Engineer: The target is a DUF6869 domain-containing protein from Modestobacter: MDLTWADAVPAYRRHHELSRGDGEAGGHRWALERVEDAVRDGDLPVEVLDAMVRDPDGDAEYRAHLAAGPLEDLLAHHTDAYAAAFADRCSADPRWVEALGGVWLEAAVWDRLPAVLQRIVPEPCRRVPAVPGPHPRAGRSRLSPAVADA

The starting design is a 91-residue minibinder: MSLLELLRELLELFEALIDAEPSDRAFYLSQIRIEAAEIKAQVKQLVKEGEISEEEAQEYSSILNYVAHPSESDPEEYEEMKDYIEYLINQ

This is the structural model for those sequences.
Amino acid sequence: MDLTWADAVPAYRRHHELSRGDGEAGGHRWALERVEDAVRDGDLPVEVLDAMVRDPDGDAEYRAHLAAGPLEDLLAHHTDAYAAAFADRCSADPRWVEALGGVWLEAAVWDRLPAVLQRIVPEPCRRVPAVPGPHPRAGRSRLSPAVADA
Amino acid sequence: MSLLELLRELLELFEALIDAEPSDRAFYLSQIRIEAAEIKAQVKQLVKEGEISEEEAQEYSSILNYVAHPSESDPEEYEEMKDYIEYLINQ
């Protein structure tokens, strides 16, 4: 199958729509995997993200999903590779501003953002996270993400 | 879907990941990331509706960010991540 990014953009949106609703999402599984692999590796082209954010068939719920998923992951884990490009897109299109308003980042990442993005991306709560369960079982610290051994 | 229903689906994805053949593992890892994103989006919506505080939502988001990225093959890590998800369910 000769699939391109141009085909992945609508297929990713359709996967999201069918997963919310009553349709079968399985026919678009390849687009989900391709986008998420590229997000993990920091290889998702900004032009593809731009096409997703600006998709005329996408609604506000879809853009909120893009914010909480790929946009947040890319800024959190690939900050230096994406922050300037996202700032440029926010200067050019209000749908980018809307989408990045739904991105939540840890303070250490947020502090490194360009000023344009700091005005758009909500400032994080800086309290120490509460212990999330009764006790750790594998000897991992829940209060220190830097110690995570996975 | 409700927040609880989404969290239970995330737990089921971890069970599927544990049982998965190697050729299916990438799909379940990707689904876990997508489901975590859906839950985060709903948590943010609940803050906007005044149903939970920003501090409570940050706890959900911190845990979801951790469990969204399991390593390729570490069943003890997956069990720990399931415990975090159960903690959120029982809140």
């Amino acid at each position: 199958m000769d699939l391109t990014w141009a085909d992945a953009v609508p297929a990713y949106r359709r996967h999201h729509e069918l997963s919310r609703g009553d349709g079968e999402a399985g026919g678009h599984r390849w687009a989900l995997e391709r986008v998420e692999d590229a997000v993990r590796d920091g290889d998702l082209p900004v032009e593809v993200l731009d096409a997703m954010v600006r998709d005329p068939d996408g609604d506000a719920e879809y853009r909120a999903h893009l914010a909480a998923g790929p946009l947040e992951d890319l800024l959190a884990h690939h900050t230096d590779a994406y922050a300037a490009a996202f700032a440029d897109r926010c200067s050019a299109d209000p749908r980018w501003v809307e989408a990045l308003g739904g991105v939540w980042l840890e303070a250490a990442v947020w502090d490194r953002l360009p000023a344009v993005l700091q005005r758009i991306v909500p400032e994080p709560c800086r309290r120490v996270p509460a212990v999330p369960g009764p006790h750790p079982r594998a000897g991992r610290s829940r209060l220190s993400p830097a110690v995570a051994d996975a | 879907m409700s927040l609880l229903e989404l969290l239970r689906e995330l737990l089921e994805l971890f069970e599927a990941l544990i049982d998965a053949e190697p050729s299916d593992r990438a799909f379940y890892l990707s689904q876990i990331r997508i489901e975590a994103a859906e839950i985060k989006a709903q948590v943010k919506q609940l803050v906007k509706e005044g149903e939970i505080s920003e501090e409570e939502a940050q706890e959900y988001s911190s845990i979801l960010n951790y469990v969204a990225h399991p390593s390729e093959s570490d069943p003890e890590e997956y069990e720990e991540m399931k415990d975090y998800i159960e903690y959120l369910i029982n809140q």

How does it sit?

Analyst: Every structure and binding outcome here is a computed prediction, not a measurement. The binder's second helix lies across the target's helices, with I34 against target Y12, L32 and E36, and K40 and K44 paired with target E72. Its third helix covers target W104 and reaches C125 and R127. Farther along, binder H69 meets target H77, and binder Y84 rests on target P132.

Engineer: The first trial is K44D. Which way does binding move?

Analyst: Sharply downward, in the prediction. Binder K44, on the second helix, forms a salt bridge with target E72, hydrogen-bonds to the G102 backbone and lies against W104. With aspartate, no reliable pose emerges. It probably cannot span that distance, and its charge would repel E72.

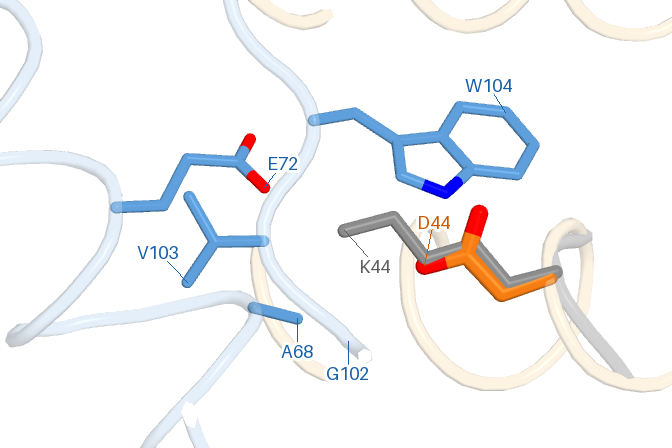
Binder K44D laid onto the parent's pose near target E72, G102 and W104, with the old side chain gray, the new one orange and target residues blue. In every panel, a dashed line is a polar contact in that particular model; the discussion ignores those that don't recur across predictions.

Engineer: Suppose I say S71T would impair recognition of the target. True?

Analyst: Not true; predicted recognition stays steady. Neither serine nor threonine makes a lasting target contact from this binder loop, so the extra methyl group has little to act on. The parent sequence stands.

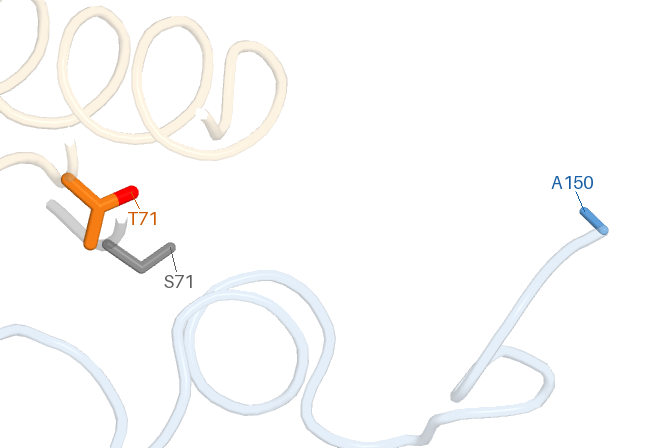
Binder S71T, shown with target A150.

Engineer: K40N: keep or toss, binding-wise?

Analyst: Toss; predicted binding is far worse. From the second helix, binder K40 lies against target A68, hydrogen-bonds to its backbone and pairs with E72. The asparagine variant finds no dependable placement, presumably because a short, neutral amide supplies neither lysine's reach nor its charge.

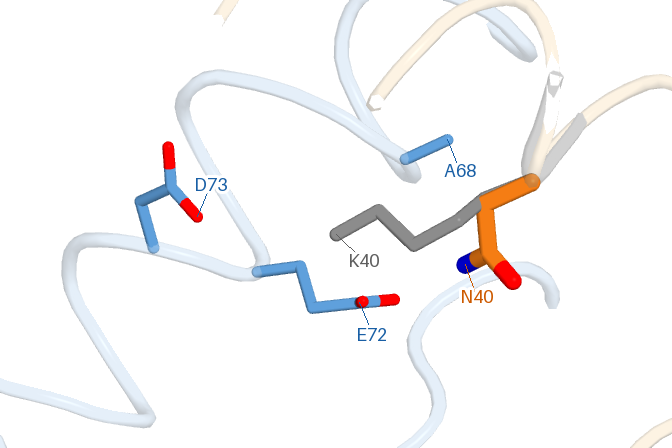
Binder K40N laid onto the parent's pose beside target A68, E72 and D73.

Engineer: Could Y84W cost the binder some of its grip?

Analyst: No, the modelled grip tightens. On the binder's fourth helix, tyrosine rests on target P132. Tryptophan instead lies against H135 and hydrogen-bonds to the G133 backbone. Its broader ring, with an NH to donate, seems to suit this proline-rich target loop. Y84W enters the parent sequence.

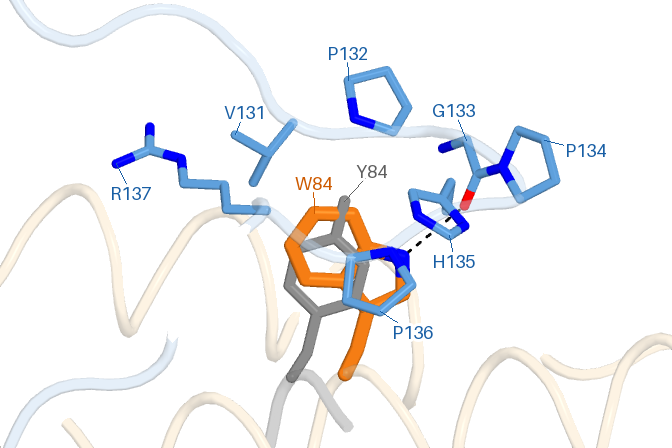
Binder Y84W beside the target loop from V131 to R137.

Engineer: In which direction does E59Q take binding?

Analyst: Neither, by the prediction. This position on the binder's third helix only grazes target V128, charged or not. Elsewhere, binder K40 gains a salt bridge with target D73 and binder Q58 a hydrogen bond to the target's C125 backbone, while binder E38 loses its bond to target H16. The replacement is not carried forward.

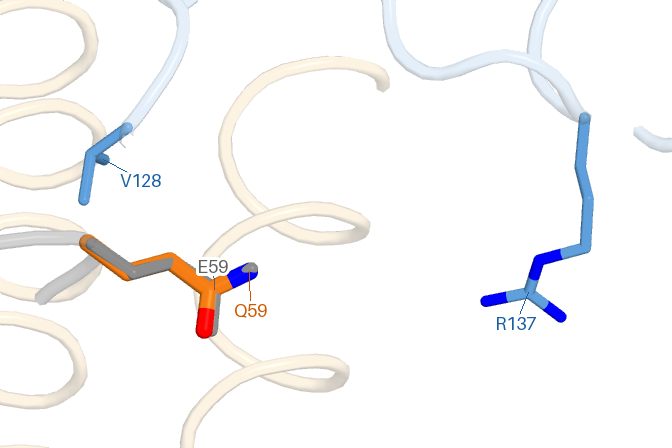
Binder E59Q with target V128 and R137.

Engineer: Is it true that L4F would impair recognition?

Analyst: No, recognition is expected to hold steady. Position 4, on the binder's first helix, has no persistent target contact as leucine or phenylalanine. Binder E80 comes away from target P134 at no evident cost. The parent sequence keeps L4.

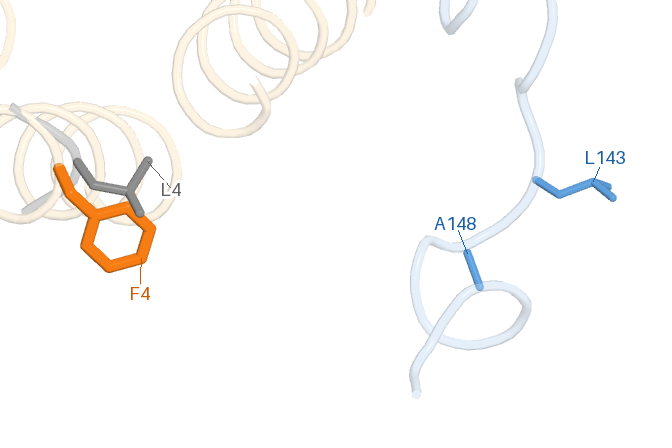
Binder L4F with target L143 and A148.

Engineer: Do we keep or toss E38F?

Analyst: Toss; computed binding worsens. Binder E38, on the second helix, hydrogen-bonds to target H16 and H65. Phenylalanine gives up those bonds and leans on target H16, R20 and E61. The pose shifts, and although binder E35 gains a salt bridge with target R20, binder S30 and Q31 leave target E36 and L32. In this parent sequence, the new packing apparently fails to repay the disturbance.

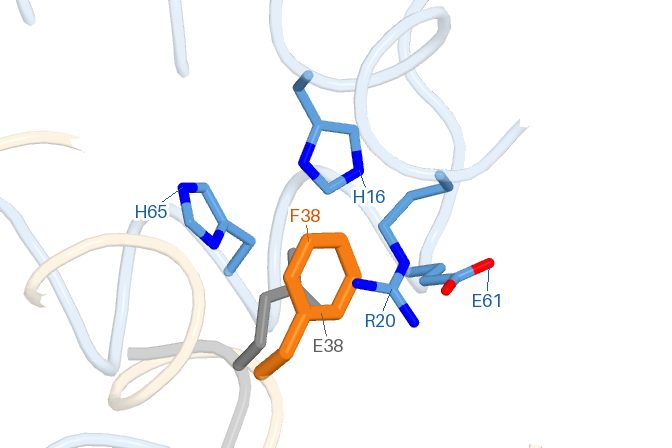
Binder E38F among target H16, R20, E61 and H65.

Engineer: Might H69W loosen the grip?

Analyst: No, the predicted grip tightens greatly. Histidine in this binder loop only brushes target D73 and H77. Tryptophan settles against both, extends to V39 and R40, and hydrogen-bonds to H77, so the larger ring plausibly fills space left open. The pose also shifts, with binder Q31 gaining hydrogen bonds to target R29 and E33, so the benefit may not all be local. The parent sequence now carries H69W/Y84W.

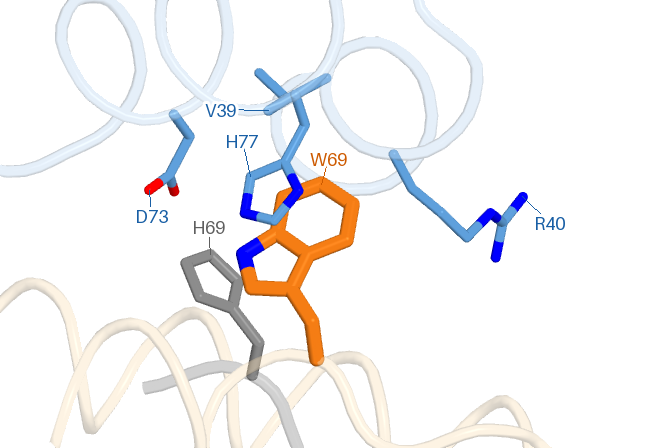
Binder H69W with target V39, R40, D73 and H77.

Engineer: What direction does binding take with A41I?

Analyst: Downward; it is predicted to deteriorate. Alanine on the binder's second helix lightly touches target H65 and A68. Isoleucine presses against both and A64, while binder I34 loses target E33 and binder Q58 loses target W104. The branched side chain may be crowding a close approach between helices.

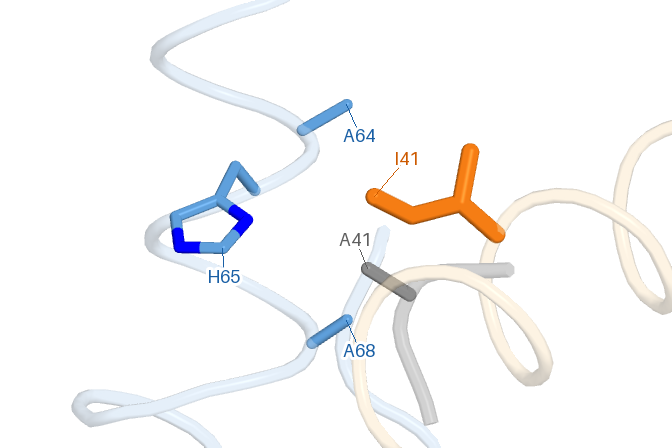
Binder A41I facing target A64, H65 and A68.

Engineer: My claim is that A37Y would impair recognition. True?

Analyst: True, in the model. Binder A37, one helical turn earlier, just skims target A68 and G69. Tyrosine contacts target H65, G69 and P70 and hydrogen-bonds to D73, but the pose moves and binder Q31 loses its bonds to target R29 and E33. Making room for the ring seems to cost more than its contacts return.

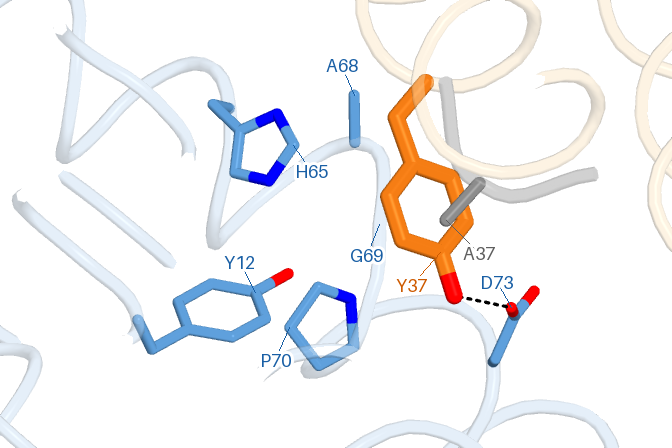
Binder A37Y near target H65, G69, P70 and D73.

Engineer: And K40E, keep or toss?

Analyst: Toss; predicted binding falls steeply. Binder K40 now bridges to both target E72 and D73 while still holding A68. Glutamate would bring negative charge to that acidic patch, and no convincing pose results. Since neutral asparagine also fares badly, losing the lysine probably matters even without repulsion.

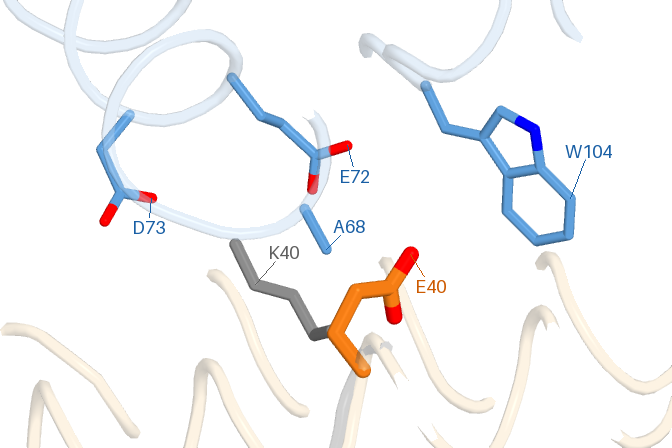
Binder K40E laid onto the parent's pose near target A68, E72 and D73.

Engineer: Could K44H cost some grip?

Analyst: Yes, the modelled grip loosens a great deal. Histidine keeps the hydrogen bond to the target's G102 backbone, stays against W104 and even hydrogen-bonds to it. But the salt bridge to target E72 disappears, and binder Q58 leaves W104. Taken with K44D, this suggests the position needs a long, positively charged side chain, which a mostly neutral histidine cannot replace.

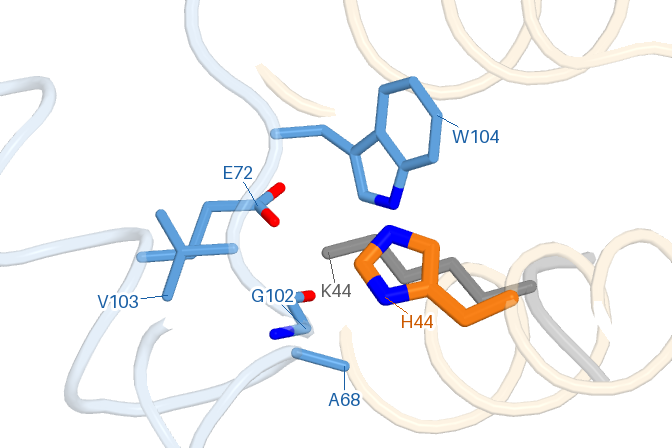
Binder K44H with target E72, G102 and W104.

Engineer: Which way does A41F send binding?

Analyst: Far downward, as predicted binding goes. Where binder A41 sits lightly against target H65 and A68, phenylalanine leaves the complex without a trustworthy pose. That fits the crowding inferred for isoleucine, with the bigger side chain doing more harm.

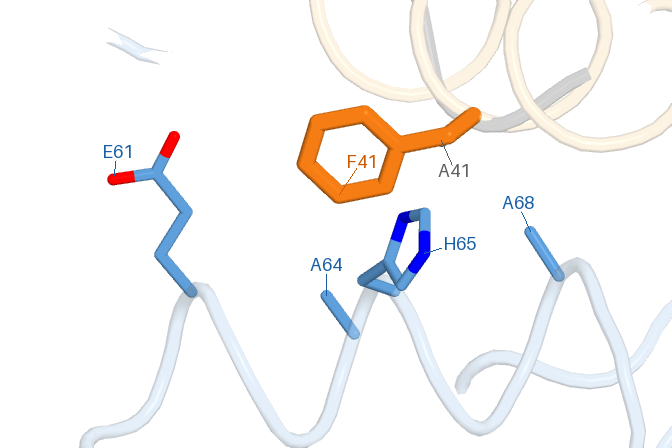
Binder A41F laid onto the parent's pose by target E61, A64, H65 and A68.

Engineer: True or not: I34F would impair recognition?

Analyst: Not true; recognition is predicted to improve. Isoleucine on the binder's second helix touches target L32, E33 and E36. Phenylalanine keeps L32 and reaches Y12, H15, H16 and H65, a ring-lined pocket that likely suits an aromatic side chain better. The pose adjusts, bringing binder F27 and S30 onto target L32, while binder Q31 gives up its bonds to target R29 and E33. I34F joins the parent sequence.

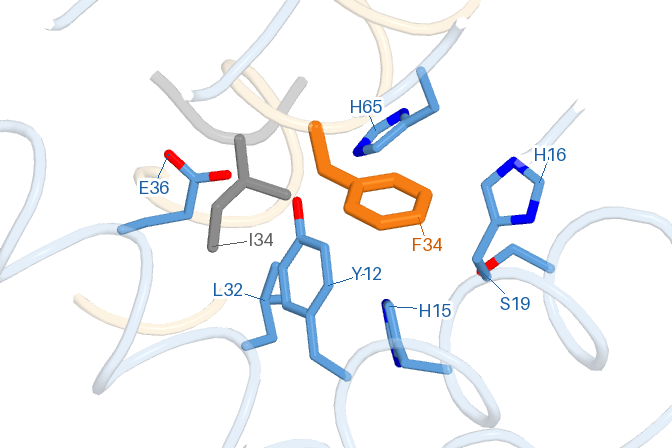
Binder I34F among target Y12, H15, H16, L32 and H65.

Engineer: E38F on this parent sequence: keep or toss?

Analyst: Either; predicted binding is essentially unaffected, so E38 stays. Phenylalanine again trades hydrogen bonds with target H16 and H65 for packing, here on H16 and R20. This time the pose holds. Perhaps the replacements adopted since the earlier trial steady it, but the contacts do not settle that.

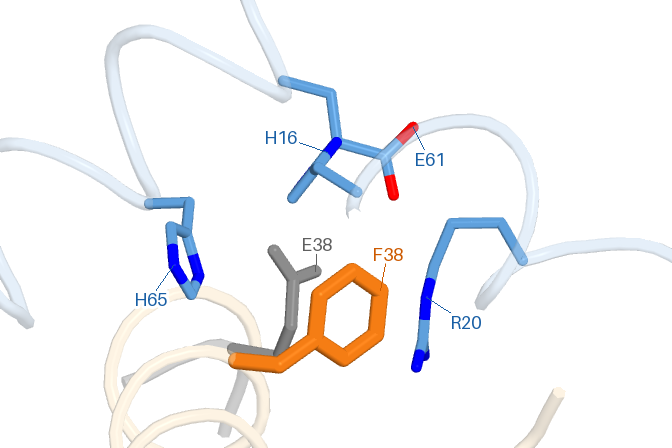
Binder E38F in the updated parent sequence, with target H16, R20, E61 and H65.

Engineer: Could W69N weaken the grip?

Analyst: No, the computed grip stays about as before. Binder W69 lies against target R40, D73 and H77, whereas asparagine makes no lasting contact. Binder R33 moves from target E36 to R40 and a salt bridge with D73, which might compensate. The contacts do not fully explain why tryptophan helps so much earlier yet is dispensable here. The parent sequence retains W69.

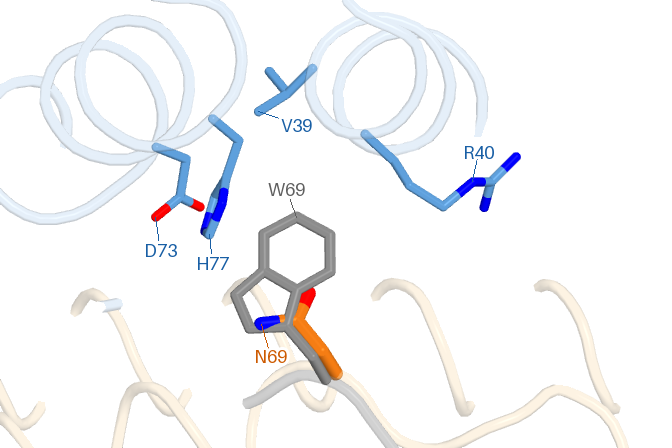
Binder W69N with target V39, R40, D73 and H77.

Engineer: Does S61H move binding up or down?

Analyst: No directional change is predicted. Serine on the binder's third helix hardly reaches target W104. Histidine rests against it and hydrogen-bonds to target E72. Binder K44 already engages both, which may be why this adds little. S61 stays.

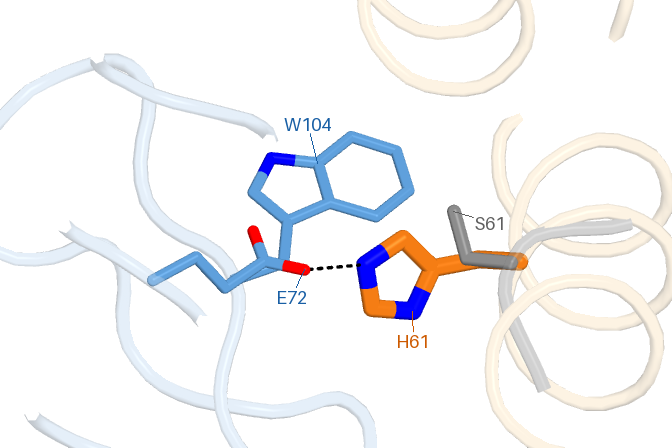
Binder S61H beside target E72 and W104.

Engineer: Would it be true to say S30N impairs recognition?

Analyst: No, modelled recognition stays level. Binder S30, on the second helix, touches target L32, E33 and E36. Asparagine keeps E36 and adds a hydrogen bond to D37, but binder F27 and Q31 lose target L32, and Q31 also loses its bond to target H15. The exchange looks even, and the parent sequence is unchanged.

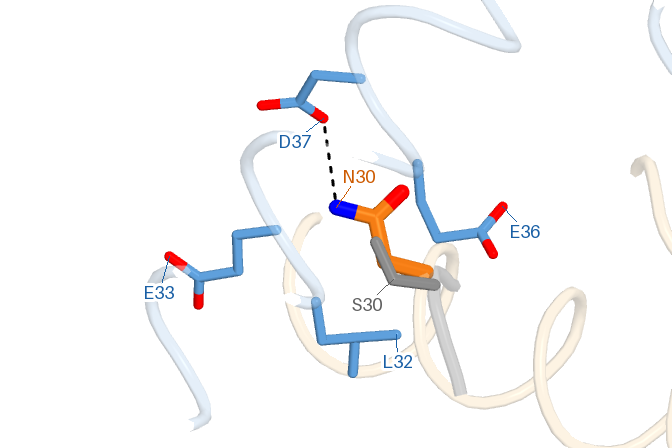
Binder S30N with target L32, E33, E36 and D37.

Engineer: Which design comes out best overall?

Analyst: The one carrying I34F/H69W/Y84W, with a confidently modelled interface and far better predicted binding than the start: MSLLELLRELLELFEALIDAEPSDRAFYLSQIRFEAAEIKAQVKQLVKEGEISEEEAQEYSSILNYVAWPSESDPEEYEEMKDWIEYLINQ

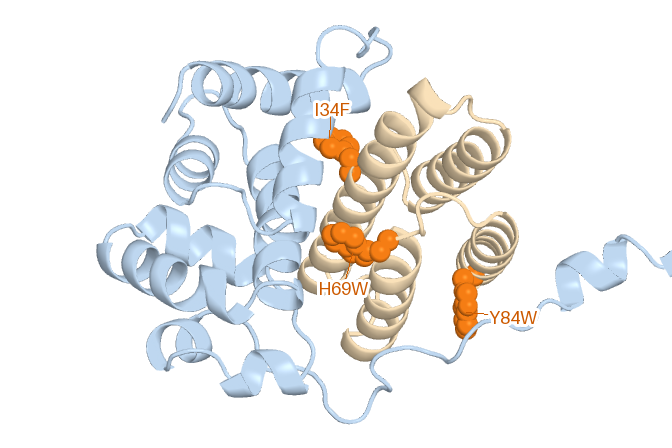
The whole final complex, with the target pale blue, the binder pale orange and side chains that differ from the start as orange spheres.

Engineer: So what does this target want from a binder?

Analyst: The predictions favor lysines at binder positions 40 and 44, serving the target's acidic E72 and D73 and the backbone at A68 and G102. Every replacement tried at either is very costly. They also favor aromatic rings where there is room: phenylalanine at 34 for the pocket around target Y12, H15, H16 and H65, and tryptophan at 84 for the target's P132 to H135 loop. Tryptophan at 69, near target R40 and H77, is favored over histidine, though asparagine does about as well in the final setting.

Binder positions 37 and 41 are best left as alanine, close to the target helix bearing H65 and A68. Glutamate is the safer choice at 38, where phenylalanine's effect depends on the surrounding design. The replacements tried at binder positions 4, 30, 59, 61 and 71 make little difference. The predictions argue against giving up either lysine, putting acids opposite target E72, or adding bulk where the helices already meet, even when it creates new contacts.